Substitutions in an antibody Fv designed against endoribonuclease L-PSP

Target, endoribonuclease L-PSP from Alphaproteobacteria: MTAPPLSASRCADSLVFTSGQLARGDDGEIVPGGIEAQAERALANLVRVLASEGCTPRDVVKVTAWLTDARHGAAFNAAYVRVFGDPYPARSTVVSALLAPDALVEVEAVAKRP

Starting Fv: VH: QVQLVQSGAEVKKPGASVKVSCKAFGYTDIGHFSHWVRQAPGQGLEWVGWILLLFDIANYAQKFQGRVTMTRDTSISTAYMELSRLRSDDTAVYYCARDEYDRETGKLGVYWGQGTMVTVSS VL: DIQMTQSPSSVSASVGDRVTIACRASQSVSNFLNWYQQRPGKAPQLLIYAADKLQSGVPSRFSGSGSGTDFTLTINSLQPEDFATYYCQQHYSVSRTFGGGTKLEIK

Modelled complex:
Amino acid sequence: MTAPPLSASRCADSLVFTSGQLARGDDGEIVPGGIEAQAERALANLVRVLASEGCTPRDVVKVTAWLTDARHGAAFNAAYVRVFGDPYPARSTVVSALLAPDALVEVEAVAKRP
Amino acid sequence: QVQLVQSGAEVKKPGASVKVSCKAFGYTDIGHFSHWVRQAPGQGLEWVGWILLLFDIANYAQKFQGRVTMTRDTSISTAYMELSRLRSDDTAVYYCARDEYDRETGKLGVYWGQGTMVTVSS
Amino acid sequence: DIQMTQSPSSVSASVGDRVTIACRASQSVSNFLNWYQQRPGKAPQLLIYAADKLQSGVPSRFSGSGSGTDFTLTINSLQPEDFATYYCQQHYSVSRTFGGGTKLEIK
């Protein structure tokens, strides 16, 4: 079995770039429960990658999110607000198909190490 | 006006566990790391680990893996460190510290508790 | 873990002297280096962050320099209140580490 050709994160000077995070549970599968559960899990996975580089959500300067449907925006925002708080990172959010089956959201971040 | 107040001194026997608390006053942002640092008598500072209070995510120094657990109760802005299977060389003052990074100004704040003496004696 | 080596372990100096304390990392830590001052019986206090930036309220006689592996804390015109132990600390890695400390004693 070949690992995917990506790193969970890479650093350039003080900047940390994460890979896109899906709502994968401990078993590697997309969690059940629709967009509310997936947004919460994808953002938690993102925070874990940031923490492995010594960053918190307060260090994030840019977020990019891909949603499979525009109707998922409100649920994603509710989870997003609980994680980041004011002042918020810059953000891009777009509708796109995702490569993983059953995935409704993918999210990545750029952070500045303090 | 952030103030970190730690629980009182503990005397323990080898093999026991200790749990130290660190409560923040005047501080409501749980999105920063909460650290634990210890100092044995006459010795230097030693980082034990951190916990991110917003999430139950912690990282421990390799030396303490398997013996330390850091937890939190965000409703009372309190971090905890529990150290198990205590040895005499765990005798130290245990400090909590919290980072606060201002992304807009680039300023770093670090706030320290008063320290908690843990004595492990046979 | 990134090992931090401080030198000297202690120094004795007179009021008005210039004192220099060195800190060396086992691998590059870029500018992710803090200096702490610890007075006897007190918790440490942040003195310098990002290798060369003074924390608010720190007198200008303190300065930090360096990047990568070699760092220096300098105290110009030493004052009686400066006797303390000084620690460098890297936070480049997730596992943070302190130097062994430098005890500054006033003659």

The site combines helical residues within L43–E53, P57–D59 and V81–V83 with loop residues including S14, G54–T56, F84, P87, R113 and P114. It offers hydrophobic patches, charged side chains and exposed backbone. Binder residues are labelled HC (heavy chain) or LC (light chain), and unlabelled residues are the target's. Numbering is sequential along each chain. All structures and changes in binding here come from computation, not measurement. Each mutant is built on and compared with the parent sequence, the best design so far.

The first mutant is HC I57D, in CDR-H2, where the isoleucine rests against target V47 and R48. The substitution is predicted to be severely damaging, and the Fv can no longer be placed reliably on the target. Although aspartate might seem a partner for R48, the position probably needs a nonpolar group to cover the valine and the arginine's hydrocarbon stem.

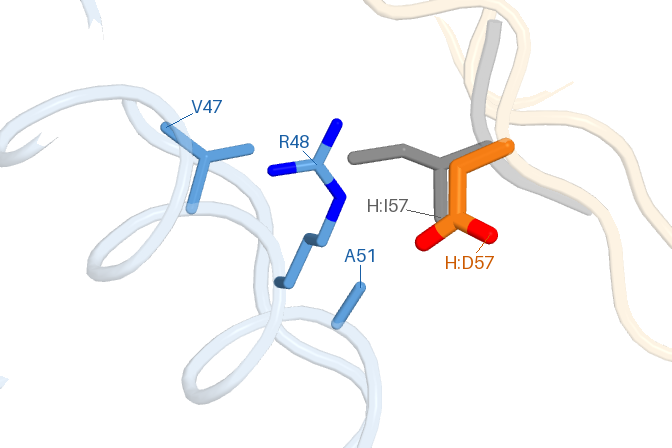
HC I57D laid onto the parent's pose beside target V47, R48 and A51, with the old side chain gray, the new one orange and target residues blue. Dashes in these pictures mark polar contacts in a single prediction; some don't hold up in repeat predictions, and the text doesn't count them.

HC D29W replaces a CDR-H1 aspartate that forms a salt bridge with target R58. This mutant comes out far behind in the prediction, with no dependable binding mode. Losing the charge pair is a likely cause, though the bulk of tryptophan may contribute.

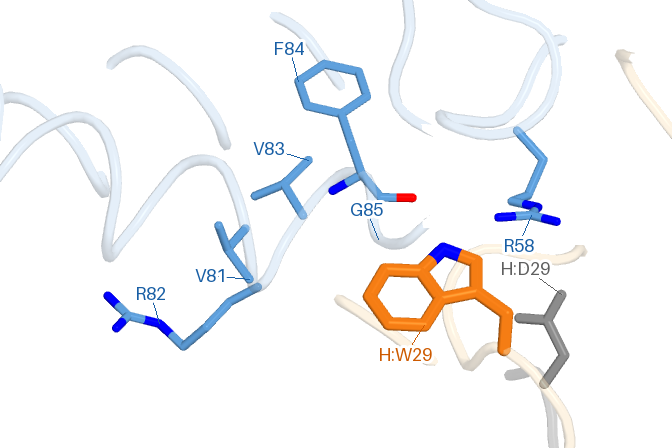
HC D29W with target R58 and V81–G85.

In CDR-H3, HC R103Y changes an arginine that hydrogen-bonds to the target backbone at R58, V60 and P87. The prediction puts it far behind and leaves its placement uncertain. Arginine can donate hydrogen bonds in several directions from a flexible stem, which a rigid tyrosine ring presumably cannot imitate.

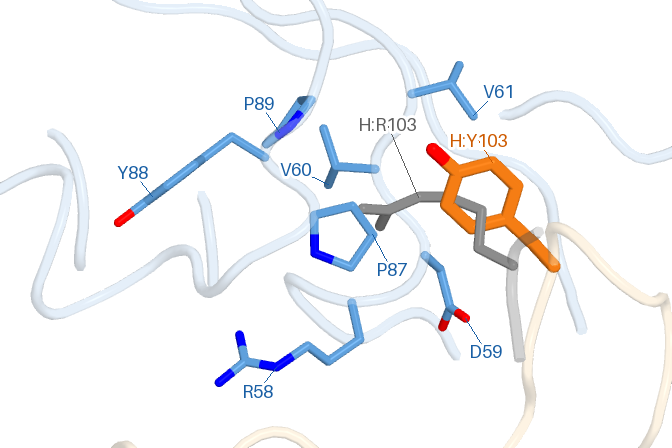
HC R103Y with target R58–V61 and P87–P89.

HC W50F shrinks the CDR-H2 aromatic that lies against target A51. It is predicted to be tolerated, with no clear gain, so the parent sequence stays. The phenylalanine only grazes A51, but HC F33 now contacts that residue and may make up the difference.

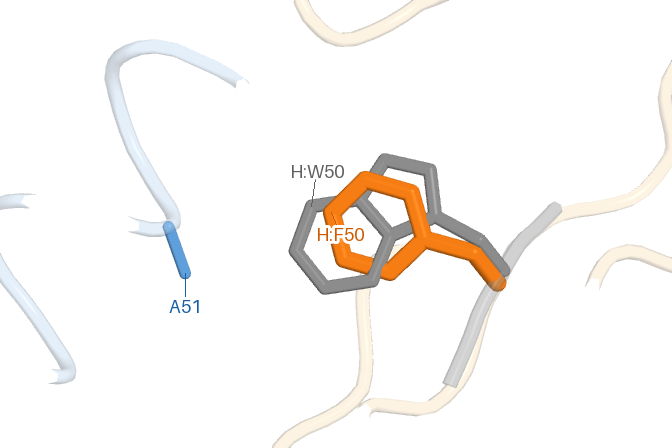
HC W50F beside target A51.

HC E104D shortens a CDR-H3 glutamate that just brushes target P87. The mutant comes out ahead in the prediction and becomes the parent sequence. Aspartate makes equally marginal contact with P87, while neighboring HC R103 gains a backbone hydrogen bond with K112. The benefit may therefore be indirect, arising from how the loop sits.

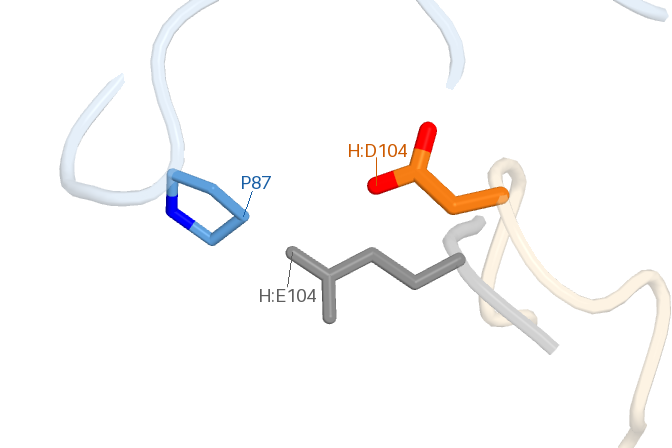
HC E104D beside target P87.

One position along, HC T105H alters a threonine with no persistent target contact. It is predicted to be damaging and is not kept. Histidine finds no partner either. HC Y101 gains contact with R58, but HC R103 loses its contact with D59 and its hydrogen bonds to the backbone of R58 and V60. In this version of the loop, the larger side chain seems to disturb the arginine's placement.

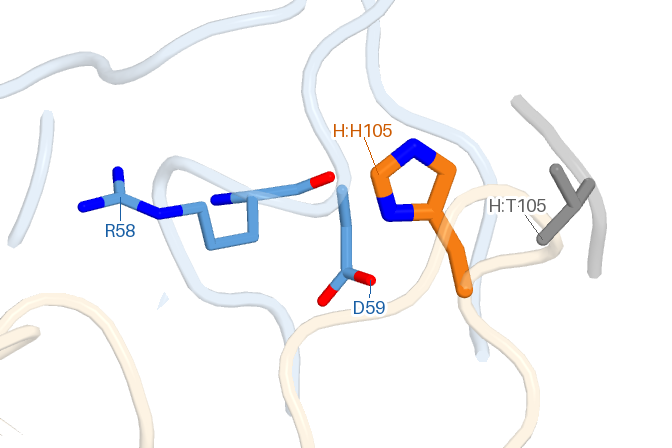
HC T105H near target R58 and D59, with the parent laid onto the mutant's pose.

LC Y92R replaces a CDR-L3 tyrosine that lies along target R113 and makes a backbone hydrogen bond with it. The mutant falls far behind in the prediction, and no trustworthy complex emerges. Arginine could in principle keep a backbone bond, so the likelier problems are the missing ring and a positive charge next to R113.

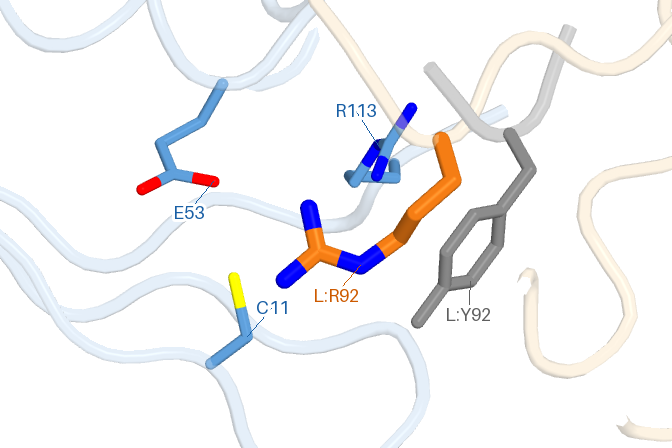
LC Y92R with target C11, E53 and R113.

HC R103G removes the arginine side chain from CDR-H3. In the current parent sequence, this residue hydrogen-bonds to the backbone of R58, V60, P87 and Y88, touches D59, V60 and V61, and has the backbone bond with K112. The substitution is predicted to be damaging. Glycine makes no lasting target contact, which suggests that the arginine's reach matters here. Tyrosine cost more, albeit in an earlier parent, perhaps because it added awkward bulk as well.

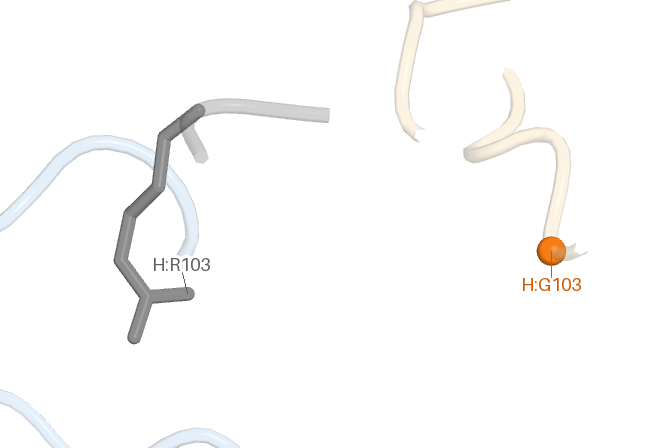
HC R103G, with the parent laid onto the mutant's pose and no target residue near enough to draw.

HC F55M/LC H91F changes both chains. The CDR-H2 phenylalanine covers target A44, V47 and V83, and the CDR-L3 histidine hydrogen-bonds to the backbone of P114. Together the substitutions are predicted to be highly damaging, leaving the Fv without a well-defined position. Methionine may fill the hydrophobic patch less well, and a phenylalanine side chain cannot make the histidine's hydrogen bond, but the effects cannot be separated.

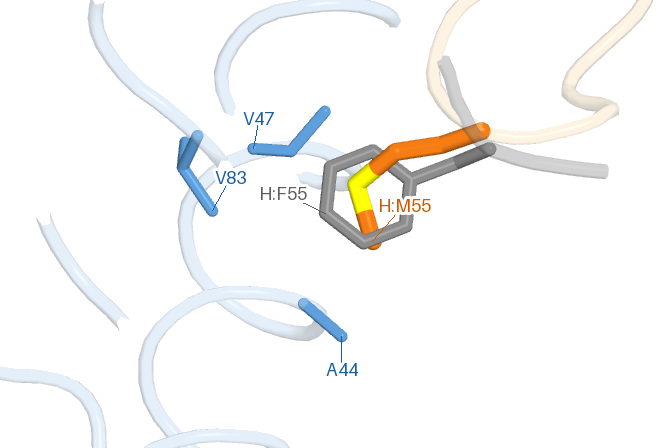
HC F55M with target A44, V47 and V83.

LC F32I exchanges the CDR-L1 ring that sits against target R113 and P114 for a branched aliphatic group. In the prediction it comes out far behind, without a reliable docking arrangement. Hydrophobicity alone appears insufficient, possibly because a flat aromatic face fits better against proline and arginine.

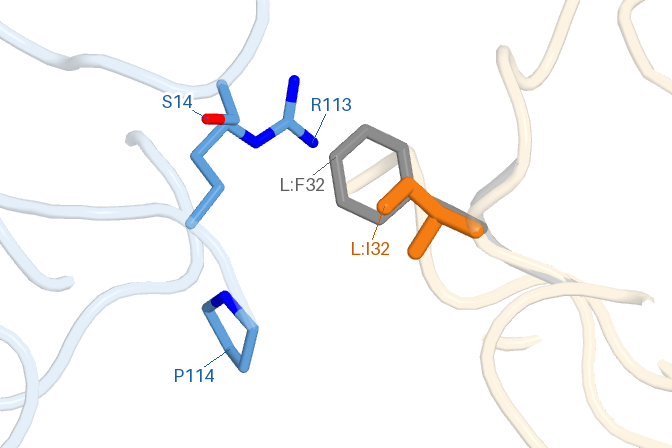
LC F32I laid onto the parent's pose, with target S14, R113 and P114.

HC G31R adds a long side chain to CDR-H1, where glycine makes a backbone hydrogen bond with target T56. This is predicted to be advantageous, and it joins HC E104D in the parent sequence. The arginine keeps the T56 bond, lies against R58, V83 and F84, and hydrogen-bonds to the backbone of R82, V83 and F84. Carbonyls at the end of a helix are good partners for arginine. These gains apparently outweigh the like charge of nearby R58, the loss of close packing between HC D29 and R58, and the loss of the HC R103 bond with K112.

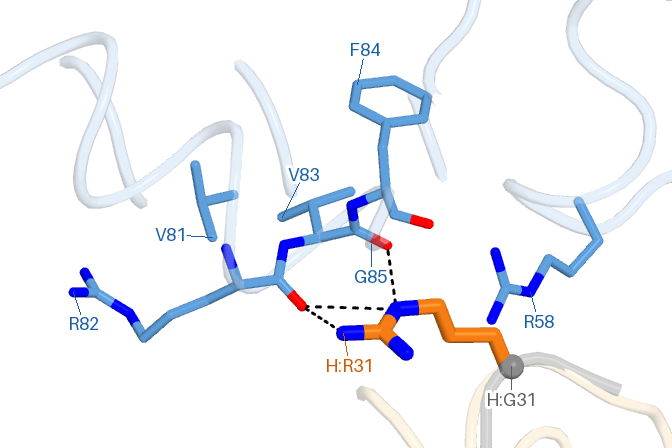
HC G31R with target R58 and V81–G85.

HC D56G/G106T alters one residue in CDR-H2 and one in CDR-H3, neither in regular contact with the target. The pair comes out ahead in the prediction, and both are carried forward. HC G56 still has no steady partner, whereas HC T106 hydrogen-bonds to D59 and touches P114. Meanwhile HC Y101 shifts from P114 to R58, HC R103 loses its bond to V60, and LC V94 loses contact with S52. Threonine's hydroxyl and methyl plausibly suit a spot between an aspartate and a proline, but neither substitution is tested alone, so neither can take the credit.

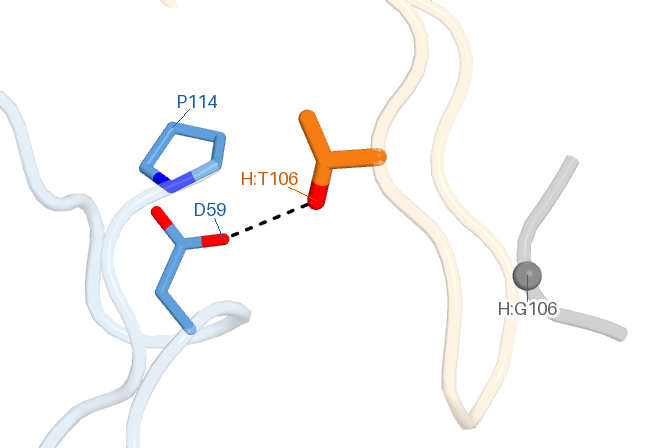
HC G106T with target D59 and P114, the parent laid onto the mutant's pose.

HC L53P/T105H combines a CDR-H2 proline with the histidine tried earlier, at positions that do not consistently touch the target. The combination is predicted to be tolerated, and the parent sequence is unchanged. Neither new residue engages the target, and HC R31 loses its packing against V83. The contacts do not explain why HC T105H carries no evident cost this time; the altered parent or the accompanying proline could be responsible.

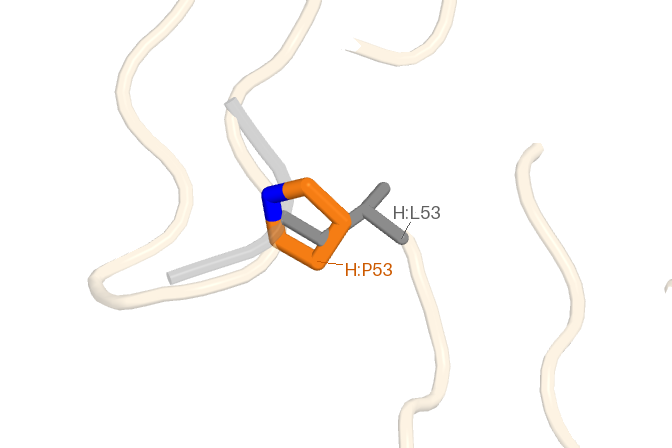
HC L53P, with no target residue close enough to show.

HC Y101K replaces the CDR-H3 tyrosine that now leans on target R58. It comes out about level in the prediction and is not adopted. Lysine keeps the R58 contact and adds a hydrogen bond to its backbone, while LC F32 loses contact with S14. These changes may offset one another, and an aromatic ring seems dispensable here.

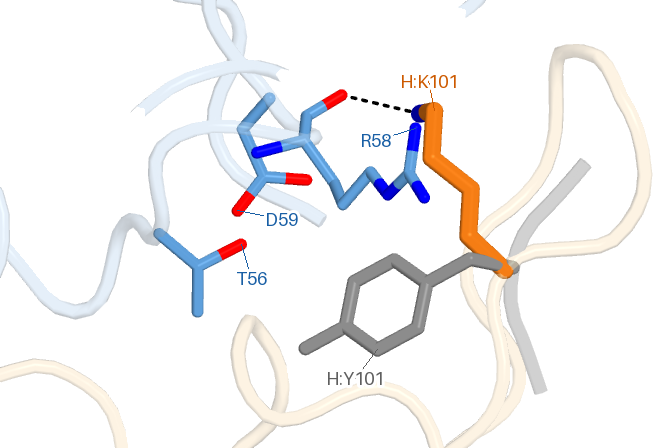
HC Y101K with target T56, R58 and D59.

The best design overall is HC G31R/D56G/E104D/G106T. It comes out far ahead of the starting Fv in the prediction, with moderate confidence in its modelled interface.

Final Fv: VH: QVQLVQSGAEVKKPGASVKVSCKAFGYTDIRHFSHWVRQAPGQGLEWVGWILLLFGIANYAQKFQGRVTMTRDTSISTAYMELSRLRSDDTAVYYCARDEYDRDTTKLGVYWGQGTMVTVSS VL: DIQMTQSPSSVSASVGDRVTIACRASQSVSNFLNWYQQRPGKAPQLLIYAADKLQSGVPSRFSGSGSGTDFTLTINSLQPEDFATYYCQQHYSVSRTFGGGTKLEIK

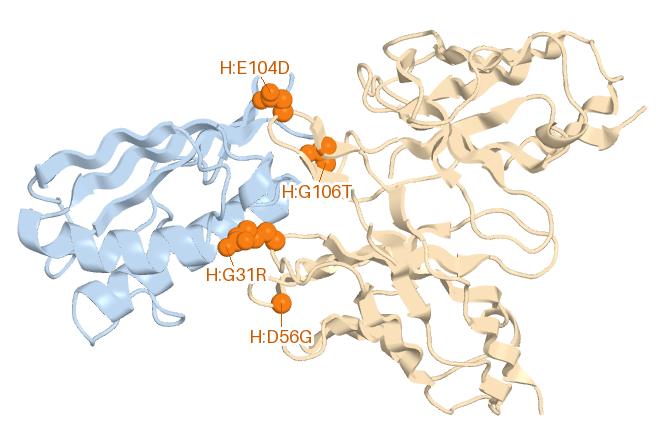
The final complex, with the target pale blue, the binder pale orange and side chains that differ from the start as orange spheres.

The predictions favor a binder that covers the target's nonpolar helical surface and hydrogen-bonds to its exposed backbone. HC I57 and HC F55 supply hydrophobic cover around A44, V47 and V83, HC F33 lies over G54–T56, and either tryptophan or phenylalanine serves at HC 50. Near R58, they favor aspartate at HC 29 and an arginine at HC 31 that reaches the backbone of R82 and V83. At R113 and P114, they favor aromatics at LC 32 and LC 92, alongside the hydrogen bond from LC H91. In CDR-H3, the preferred residues are aspartate at HC 104 and threonine at HC 106, the latter tested only with HC D56G. Arginine is the best residue tried at HC 103, although it is not among the final model's main contacts, and HC 101 accepts tyrosine or lysine.

The predictions argue against an acid at HC 57, a bulky neutral residue at HC 29, tyrosine or glycine at HC 103, an aliphatic replacement at LC 32, a positive charge at LC 92, and the HC F55M/LC H91F pair.